# Designing a minibinder against a DUF4359 domain-containing protein

The target is a DUF4359 domain-containing protein from Bacillaceae, and the sequence shown may be just one of its domains. Its binding site combines a helical surface rich in methionine and leucine with a loop between two strands, and has charged residues at its edges.

Target sequence: MKKWIVSAAVMVALLSSMYMTKPTEDMYAEWLLEVMSERMGVNQPLENRMLKGLGKKMIKSHSEYRDYVFFSVHRTEFMGRDMRFVGVLGVFVPVLER

Starting design, an 89-residue minibinder: SKKKKKLLKFIVQLIINWVVNEQPDMSPEELAEYFSDDVLKSIRKDAVMFIKLFKEEEPDVSDDDVQEVIDVVDDQLDKIKKEIEKLAQ

Co-folded model of the target and the binder:
């Protein structure tokens, strides 16, 4: 009796947290721009407001966004590259795609 | 305008170099297959889109400056193609 009530409460808390922390398309674009800037070894897109806006716009225009109830899926096709991520619990996780 | 043009050139060349450098474990033949004419056209299209969006945010950049940067992109992609072809022979 007590154990199933605790398990149900934990599950409800987890699902609620996943729903409330599900990343948005804007959060994805900003995150991907930051990752790309770090890999290129430059900070100019992040420090320059105009370049940050352009970078996010480029990512959004080349991305498909799917909103599921507890997570999101983001796919970006840019400069001949195809990248896919799952947005969950406020973070983005890469997905191998073949 | 000169300063903004130099920034635009720098960013575009940096993005293109990043795309090339993210292929570290390919043989010359694999690189030649990856950087097909279709992929190079896709890279050019995306670079030109960025240049045009930059012009929309910075009207001080002239149409002549935009074309100059597009020519830089075309030169860089041509150099990449030739270098890969040389290595694959």
């Amino acid at each position: 009796m007590k154990k199933w009530i605790v398990s149900a409460a934990v599950m409800v808390a987890l699902l609620s947290s996943m729903y409330m922390t599900k990343p948005t398309e804007d959060m994805y674009a900003e995150w991907l721009l930051e990752v790309m800037s770090e890999r290129m070894g430059v900070n100019q897109p992040l420090e320059n407001r105009m370049l940050k806006g352009l970078g996010k716009k480029m990512i959004k225009s080349h991305s498909e966004y799917r909103d599921y109830v507890f997570f999101s899926v983001h796919r970006t096709e840019f400069m001949g590259r195809d990248m896919r991520f799952v947005g969950v619990l406020g973070v983005f996780v890469p997905v191998l795609e073949r | 305008s000169k300063k903004k043009k130099k920034l635009l050139k720098f960013i575009v060349q940096l993005i293109i170099n990043w795309v090339v450098n993210e292929q570290p474990d390919m043989s010359p033949e694999e690189l030649a297959e990856y950087f097909s004419d279709d992929v190079l056209k896709s890279i050019r299209k995306d670079a030109v889109m960025f240049i045009k969006l930059f012009k929309e945010e910075e009207p001080d950049v002239s149409d002549d400056d935009v074309q100059e940067v597009i020519d830089v992109v075309d030169d860089q992609l041509d150099k990449i193609k030739k270098e890969i072809e040389k290595l694959a022979q």

The binder meets the site mainly through its first and third helices. All structures and outcomes here are computational predictions, judged at the interface and not measured. Each design mutates the best design so far and is compared with it.

## Design 1: E22K and L53Q

Binder E22, in helix 1, forms a salt bridge with target R39, and binder L53, in helix 3, lies against target K57 and M58. With lysine and glutamine in their places, computed binding goes down and no reliable complex emerges. Charge repulsion from R39 or lost hydrophobic contact could be responsible. The starting design stays.

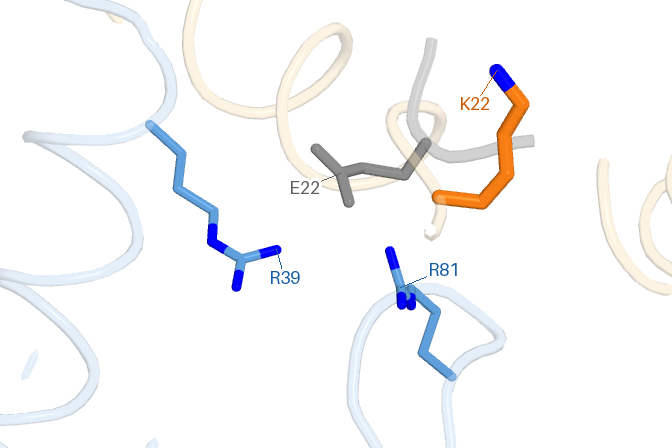
E22K near target R39 and R81, with the old side chain gray, the new one orange and target residues blue. Each close-up shows one of several predicted models, with close polar atoms joined by dashes; the text follows the consensus of the predictions, so the two can differ.

## Design 2: M49E

Binder M49, in helix 3, rests on target M58 and H62. With glutamate here, predicted affinity is higher. E49 keeps the M58 contact and hydrogen bonds to H62, so a polar tip probably suits this edge of the site. M49E is carried forward.

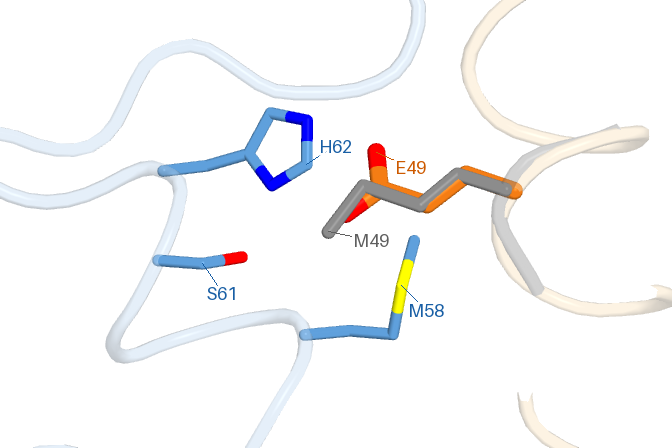
M49E with target M58, S61 and H62.

## Design 3: E49Q

Glutamine removes the charge from binder E49, which touches target M58 and hydrogen bonds to H62. Computed binding is essentially unchanged. Q49 keeps both contacts and adds a hydrogen bond to target S61, suggesting that hydrogen bonding matters more here than charge. E49 stays.

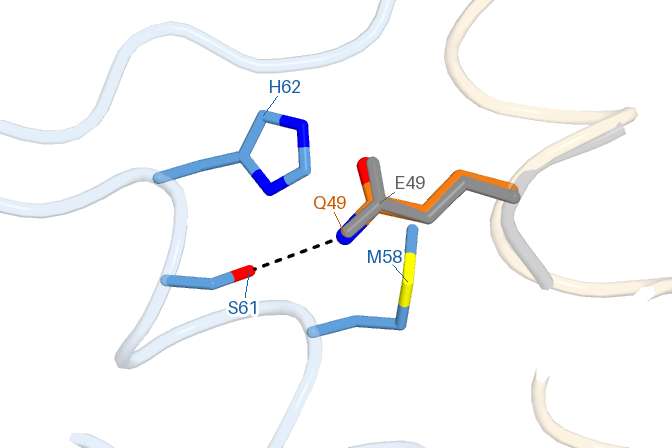
E49Q with target M58, S61 and H62.

## Design 4: F10T and I15L

In binder helix 1, F10 has no consistent partner, while I15 touches target M79. Computed binding goes up with threonine and leucine in their places. T10 also lacks a partner, but L15 reaches target M40 and F78 as well as M79. Leucine may fill this hydrophobic patch better, though neither mutation is tested alone. Both are kept.

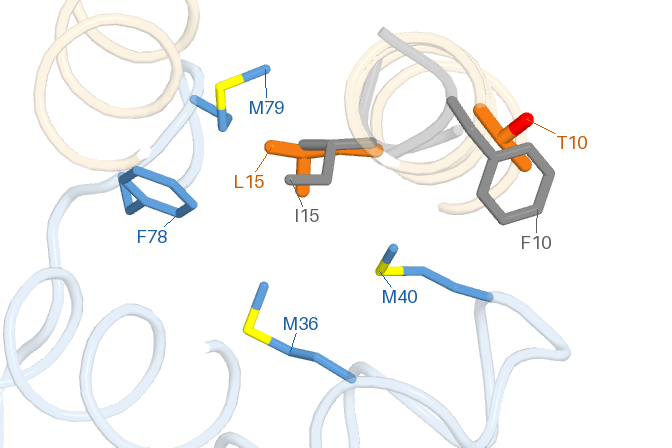
I15L and F10T, with target M36, M40, F78 and M79.

## Design 5: F54D

Binder F54, in helix 3, sits against target M50, L51 and L54. Aspartate here gives much lower predicted affinity, and the binder cannot be placed with confidence. A short, charged side chain probably leaves this hydrophobic surface uncovered and is costly to bury. F54 stays.

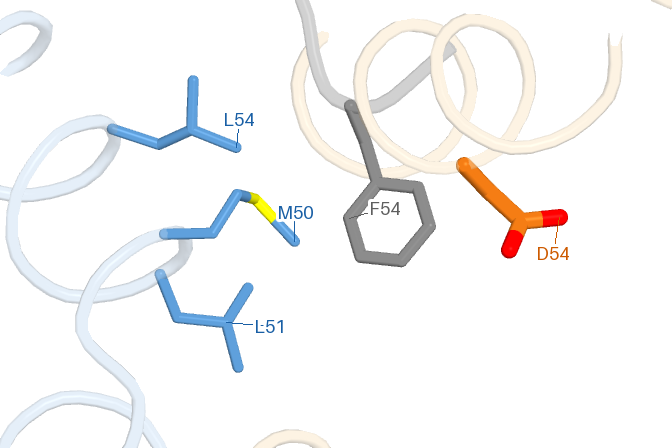
F54D overlaid on the earlier design's pose, with target M50, L51 and L54.

## Design 6: D46N

Binder D46, in helix 3, touches target F78 and M79 and hydrogen bonds to the M79 backbone. When it becomes asparagine, computed binding goes down. N46 makes the same contacts, so they do not explain the drop. D46 is retained.

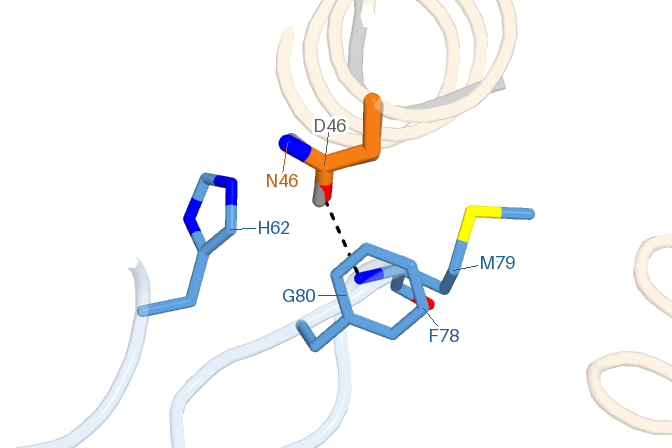
D46N with target H62, F78, M79 and G80.

## Design 7: L14I, A47G and E58R

Binder L14, in helix 1, contacts target V42. Binder A47, in helix 3, grazes target M79, and binder E58, in a loop, lies on target M50. With all three mutated, predicted affinity is far lower and the binding mode is uncertain. Glycine may loosen the helix, but the altered branching or reversed charge could also contribute. None is kept.

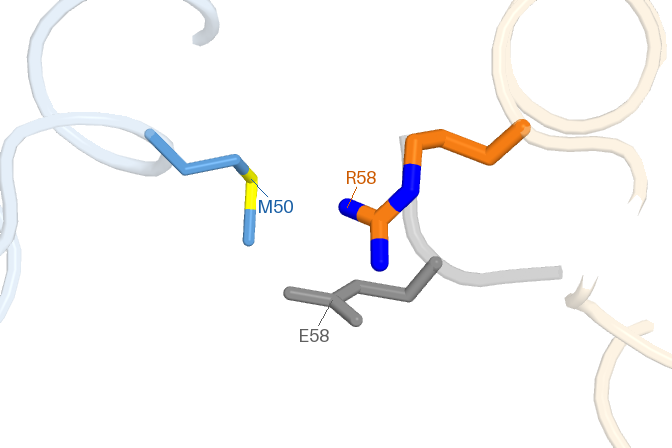
E58R superimposed on the earlier design's pose, beside target M50.

## Design 8: I16A and E22D

Both mutations shorten side chains in binder helix 1, where I16 brushes target M79 and E22 pairs with target R39. Computed binding goes down sharply. D22 forms salt bridges with target R39 and R81, and binder V19 gains a backbone hydrogen bond to R81. However, A16 has no lasting contact and binder L15 loses target F78. The lost packing may outweigh the new polar contacts. Both mutations are dropped.

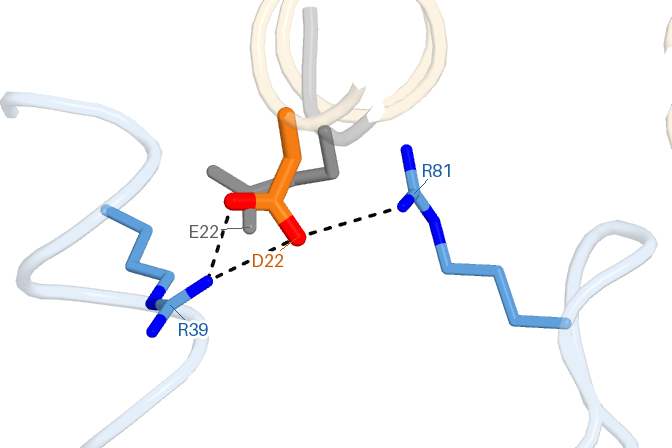
E22D with target R39 and R81.

## Design 9: I11W

Binder I11, in helix 1, makes only glancing contact with target M40. With tryptophan, predicted affinity is lower. W11 reaches target M40, P45 and L51, so the added contacts do not account for the result, though the bulky ring may fit awkwardly. I11 stays.

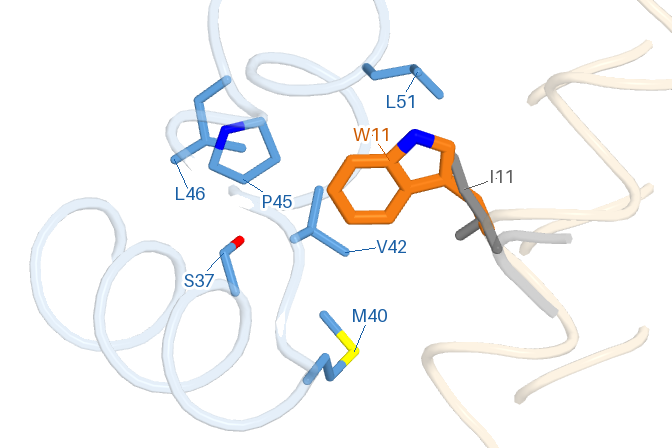
I11W with target residues including M40, P45 and L51.

## Design 10: I43Y and E49K

In binder helix 3, I43 rests on target M79, and E49 contacts target M58 and H62. Tyrosine and lysine together send computed binding far down, leaving no dependable pose. The ring may crowd M79, or lysine may be a poor partner for H62. Neither is carried forward.

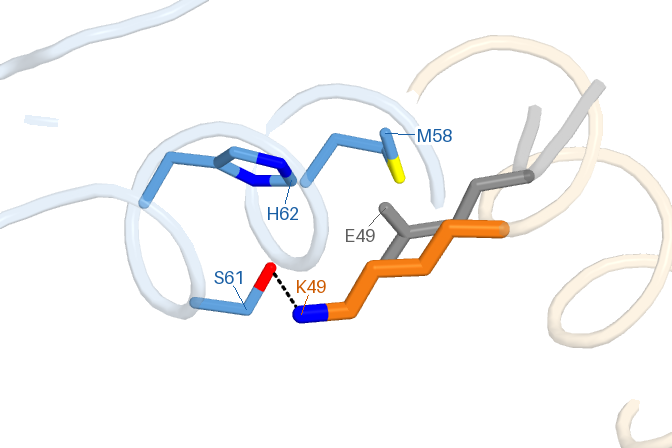
E49K with target M58, S61 and H62.

## Design 11: L14K and I43M

Binder L14 touches target V42, and binder I43 touches target M79. With lysine and methionine, predicted affinity is higher. K14 lies along target M40, hydrogen bonds to the G41 backbone and forms a salt bridge with target E47. M43 stays on M79, and binder V19 gains contact with target R81. Lysine's long stem and charged tip plausibly suit this mixed surface, but the gain belongs to the pair. Both are kept.

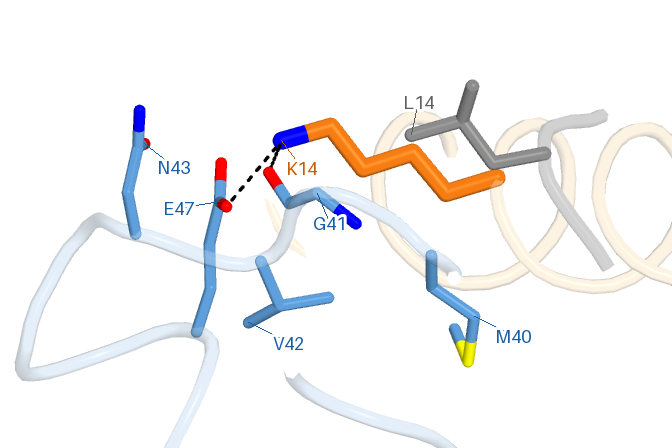
L14K with target M40, G41, V42, N43 and E47.

## Design 12: K2H, L7I and V19P

In binder helix 1, K2 has no regular partner, L7 touches target L46 and E47, and V19 touches target M79 and R81. Computed binding goes up with the three mutations. Each position keeps its previous contacts, or lack of them, while the neighbors shift. Binder T10 gains target E47, binder K14 packs against target G41, and binder W18 gains target M79 while losing R39. The helix may settle differently, perhaps bent by proline, but no single mutation can be credited. All three are carried forward.

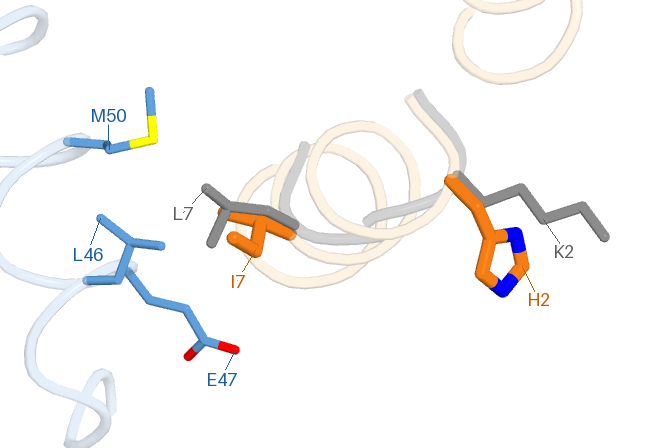
L7I and K2H, with target L46, E47 and M50.

## Design 13: M26W, L40F and L53A

Binder M26, in a loop, and L40, in helix 3, make no sustained target contact, while binder L53 covers target M58. Predicted affinity is much lower for this variant, which has no trustworthy docked structure. Alanine may uncover M58, or the new aromatic rings may disturb the binder's fold. The set is discarded.

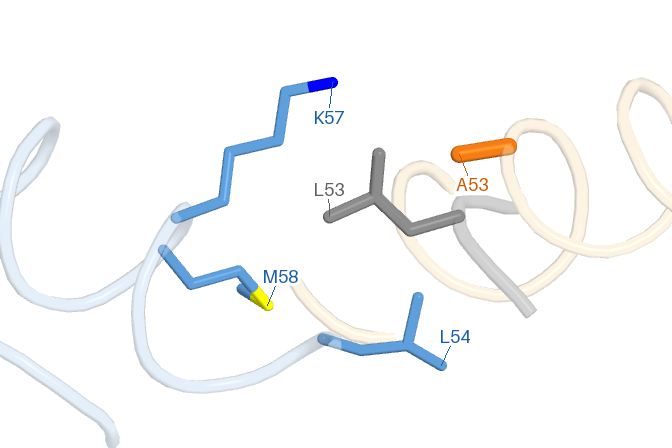
L53A laid onto the earlier design's pose, with target L54, K57 and M58.

## Design 14: D46N

In the best design so far, binder D46 still touches target F78 and M79 and bonds to the M79 backbone. Asparagine leaves computed binding about level. N46 preserves these contacts, though binder A47 loses M79. Set beside design 6, this suggests that the mutation's cost depends on the surrounding sequence. D46 stays.

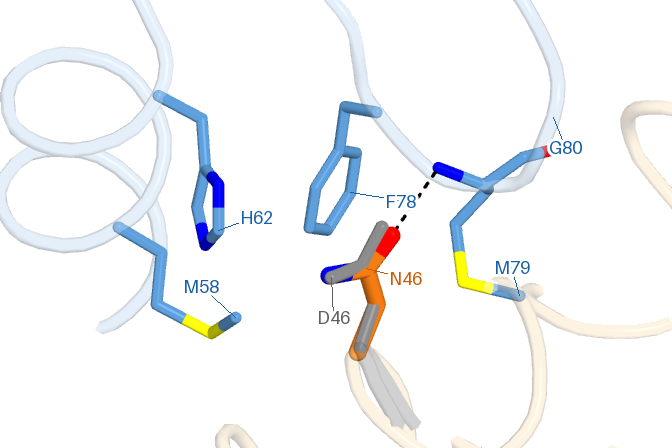
D46N with target M58, H62, F78, M79 and G80.

## Design 15: L15D and E49V

Binder L15 sits among target M40, F78 and M79, and binder E49 contacts target M58 and H62. With aspartate and valine, computed binding goes down steeply and the complex is no longer confidently modelled. Aspartate would put charge in a hydrophobic patch, and valine's side chain cannot hydrogen bond to H62, so either could hurt. Neither is kept.

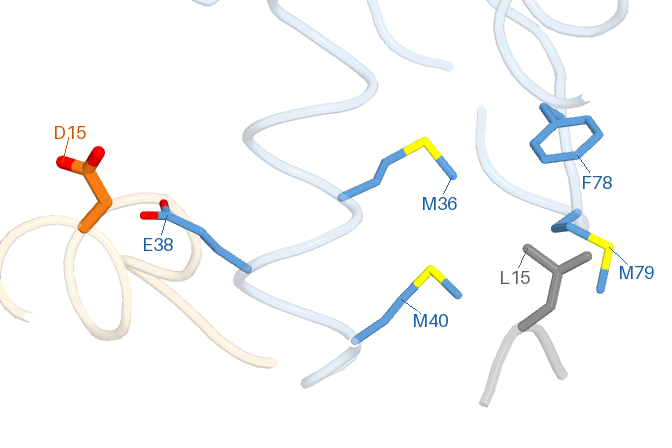
L15D overlaid on the earlier design's pose, with target M36, E38, M40, F78 and M79.

## Design 16: Y34P and F50I

Binder Y34, in helix 2, hydrogen bonds to the target G80 backbone and touches target R98. Binder F50, in helix 3, covers target L51, L54 and M58. Replacing both rings gives far lower predicted affinity and no convincing placement. Proline lacks the hydroxyl and may distort the helix, while isoleucine may cover too little surface. Both aromatics stay.

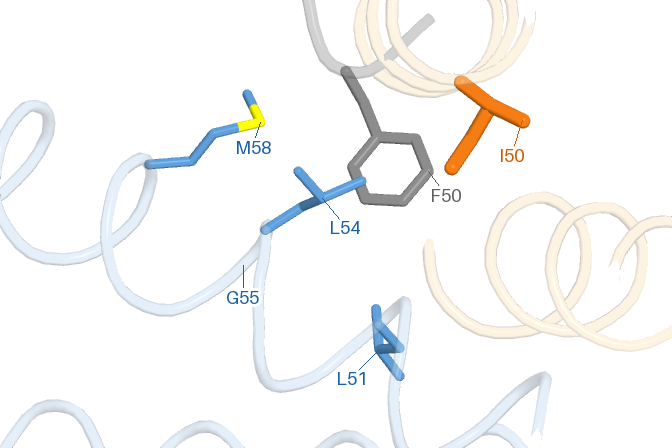
F50I superimposed on the earlier design's pose, with target L51, L54, G55 and M58.

## Design 17: I11L

Binder I11 now rests against target E47. With leucine, predicted affinity is much the same. L11 adds target V42, while binder F50 loses target L51, possibly an even trade. I11 is retained.

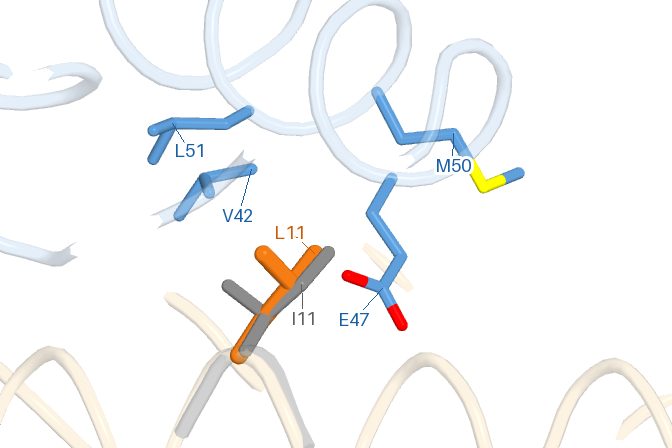
I11L with target V42, E47, M50 and L51.

## Design 18: Q23A, M43Q and D46Y

Binder Q23, in a loop, hydrogen bonds to the target R98 backbone. Binder M43 touches target M79, and binder D46 touches target F78 and M79 and bonds to the M79 backbone. Computed binding goes down heavily with the three mutations.

Q43 still touches M79, and Y46 adds hydrogen bonds to target H62 and E77, with other new contacts forming elsewhere. Yet the backbone bonds from binder positions 23 and 46 to R98 and M79 disappear. Binder K14 also loses its salt bridge with target E47, and binder W18 and P19 leave target R81. Tyrosine may shift the binder out of position, though its effect is not isolated. None is kept.

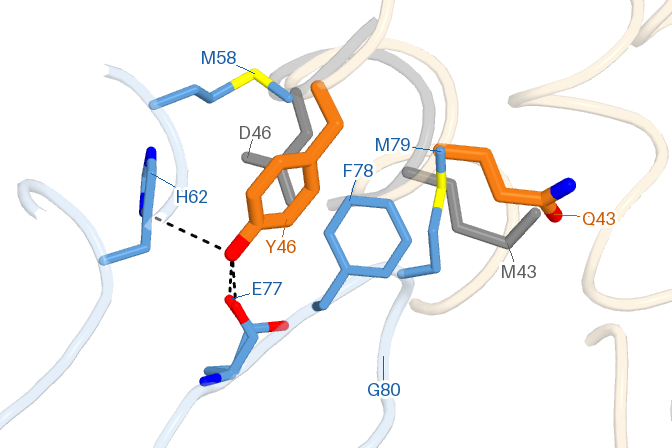
D46Y and M43Q, with target M58, H62, E77, F78, M79 and G80.

## The final design

The best overall is design 12, which carries K2H, L7I, F10T, L14K, I15L, V19P, I43M and M49E. Its predicted affinity is far higher than that of the starting design, and its interface is modelled with confidence.

Final sequence: SHKKKKILKTIVQKLINWPVNEQPDMSPEELAEYFSDDVLKSMRKDAVEFIKLFKEEEPDVSDDDVQEVIDVVDDQLDKIKKEIEKLAQ

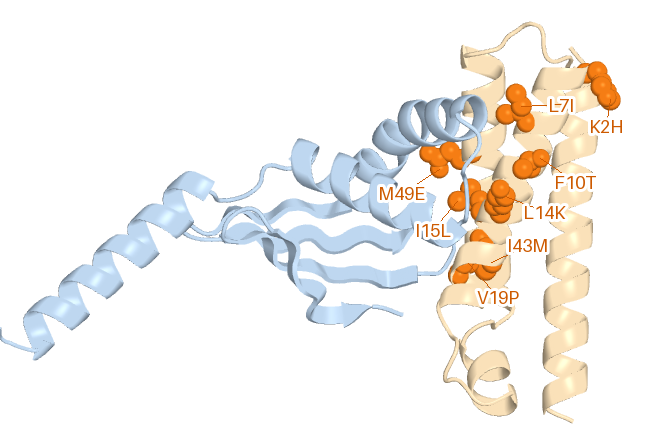
The whole final complex, with the target pale blue, the binder pale orange and side chains that differ from the start as orange spheres.

## What this target wants from a binder

The predictions favor hydrophobic cover over two patches. Binder L15, W18 and M43 gather on the patch formed by target M36, M40, F78 and M79. Binder F50, L53 and F54 cover target M50, L51, L54 and M58. The evidence is clearest for F54, which is mutated alone.

Around these patches, they favor matched polar side chains. Binder position 49 suits glutamate or glutamine facing target H62. In the best design, binder K14 pairs with target E47, and binder E22 with target R39 and R81. Binder Q23, Y34 and D46 bond to the target backbone at R98, G80 and M79, respectively. Aspartate is the safer choice at binder position 46, and isoleucine or leucine suits position 11.

The predictions argue against aspartate at binder position 54 and tryptophan at 11. Less directly, from combined mutations, they discourage charge at binder position 15, smaller side chains at 50 and 53, lysine at 22 or 49, and tyrosine at 43 or 46. Extra contacts alone are a poor guide, since several designs gain them while computed binding goes down.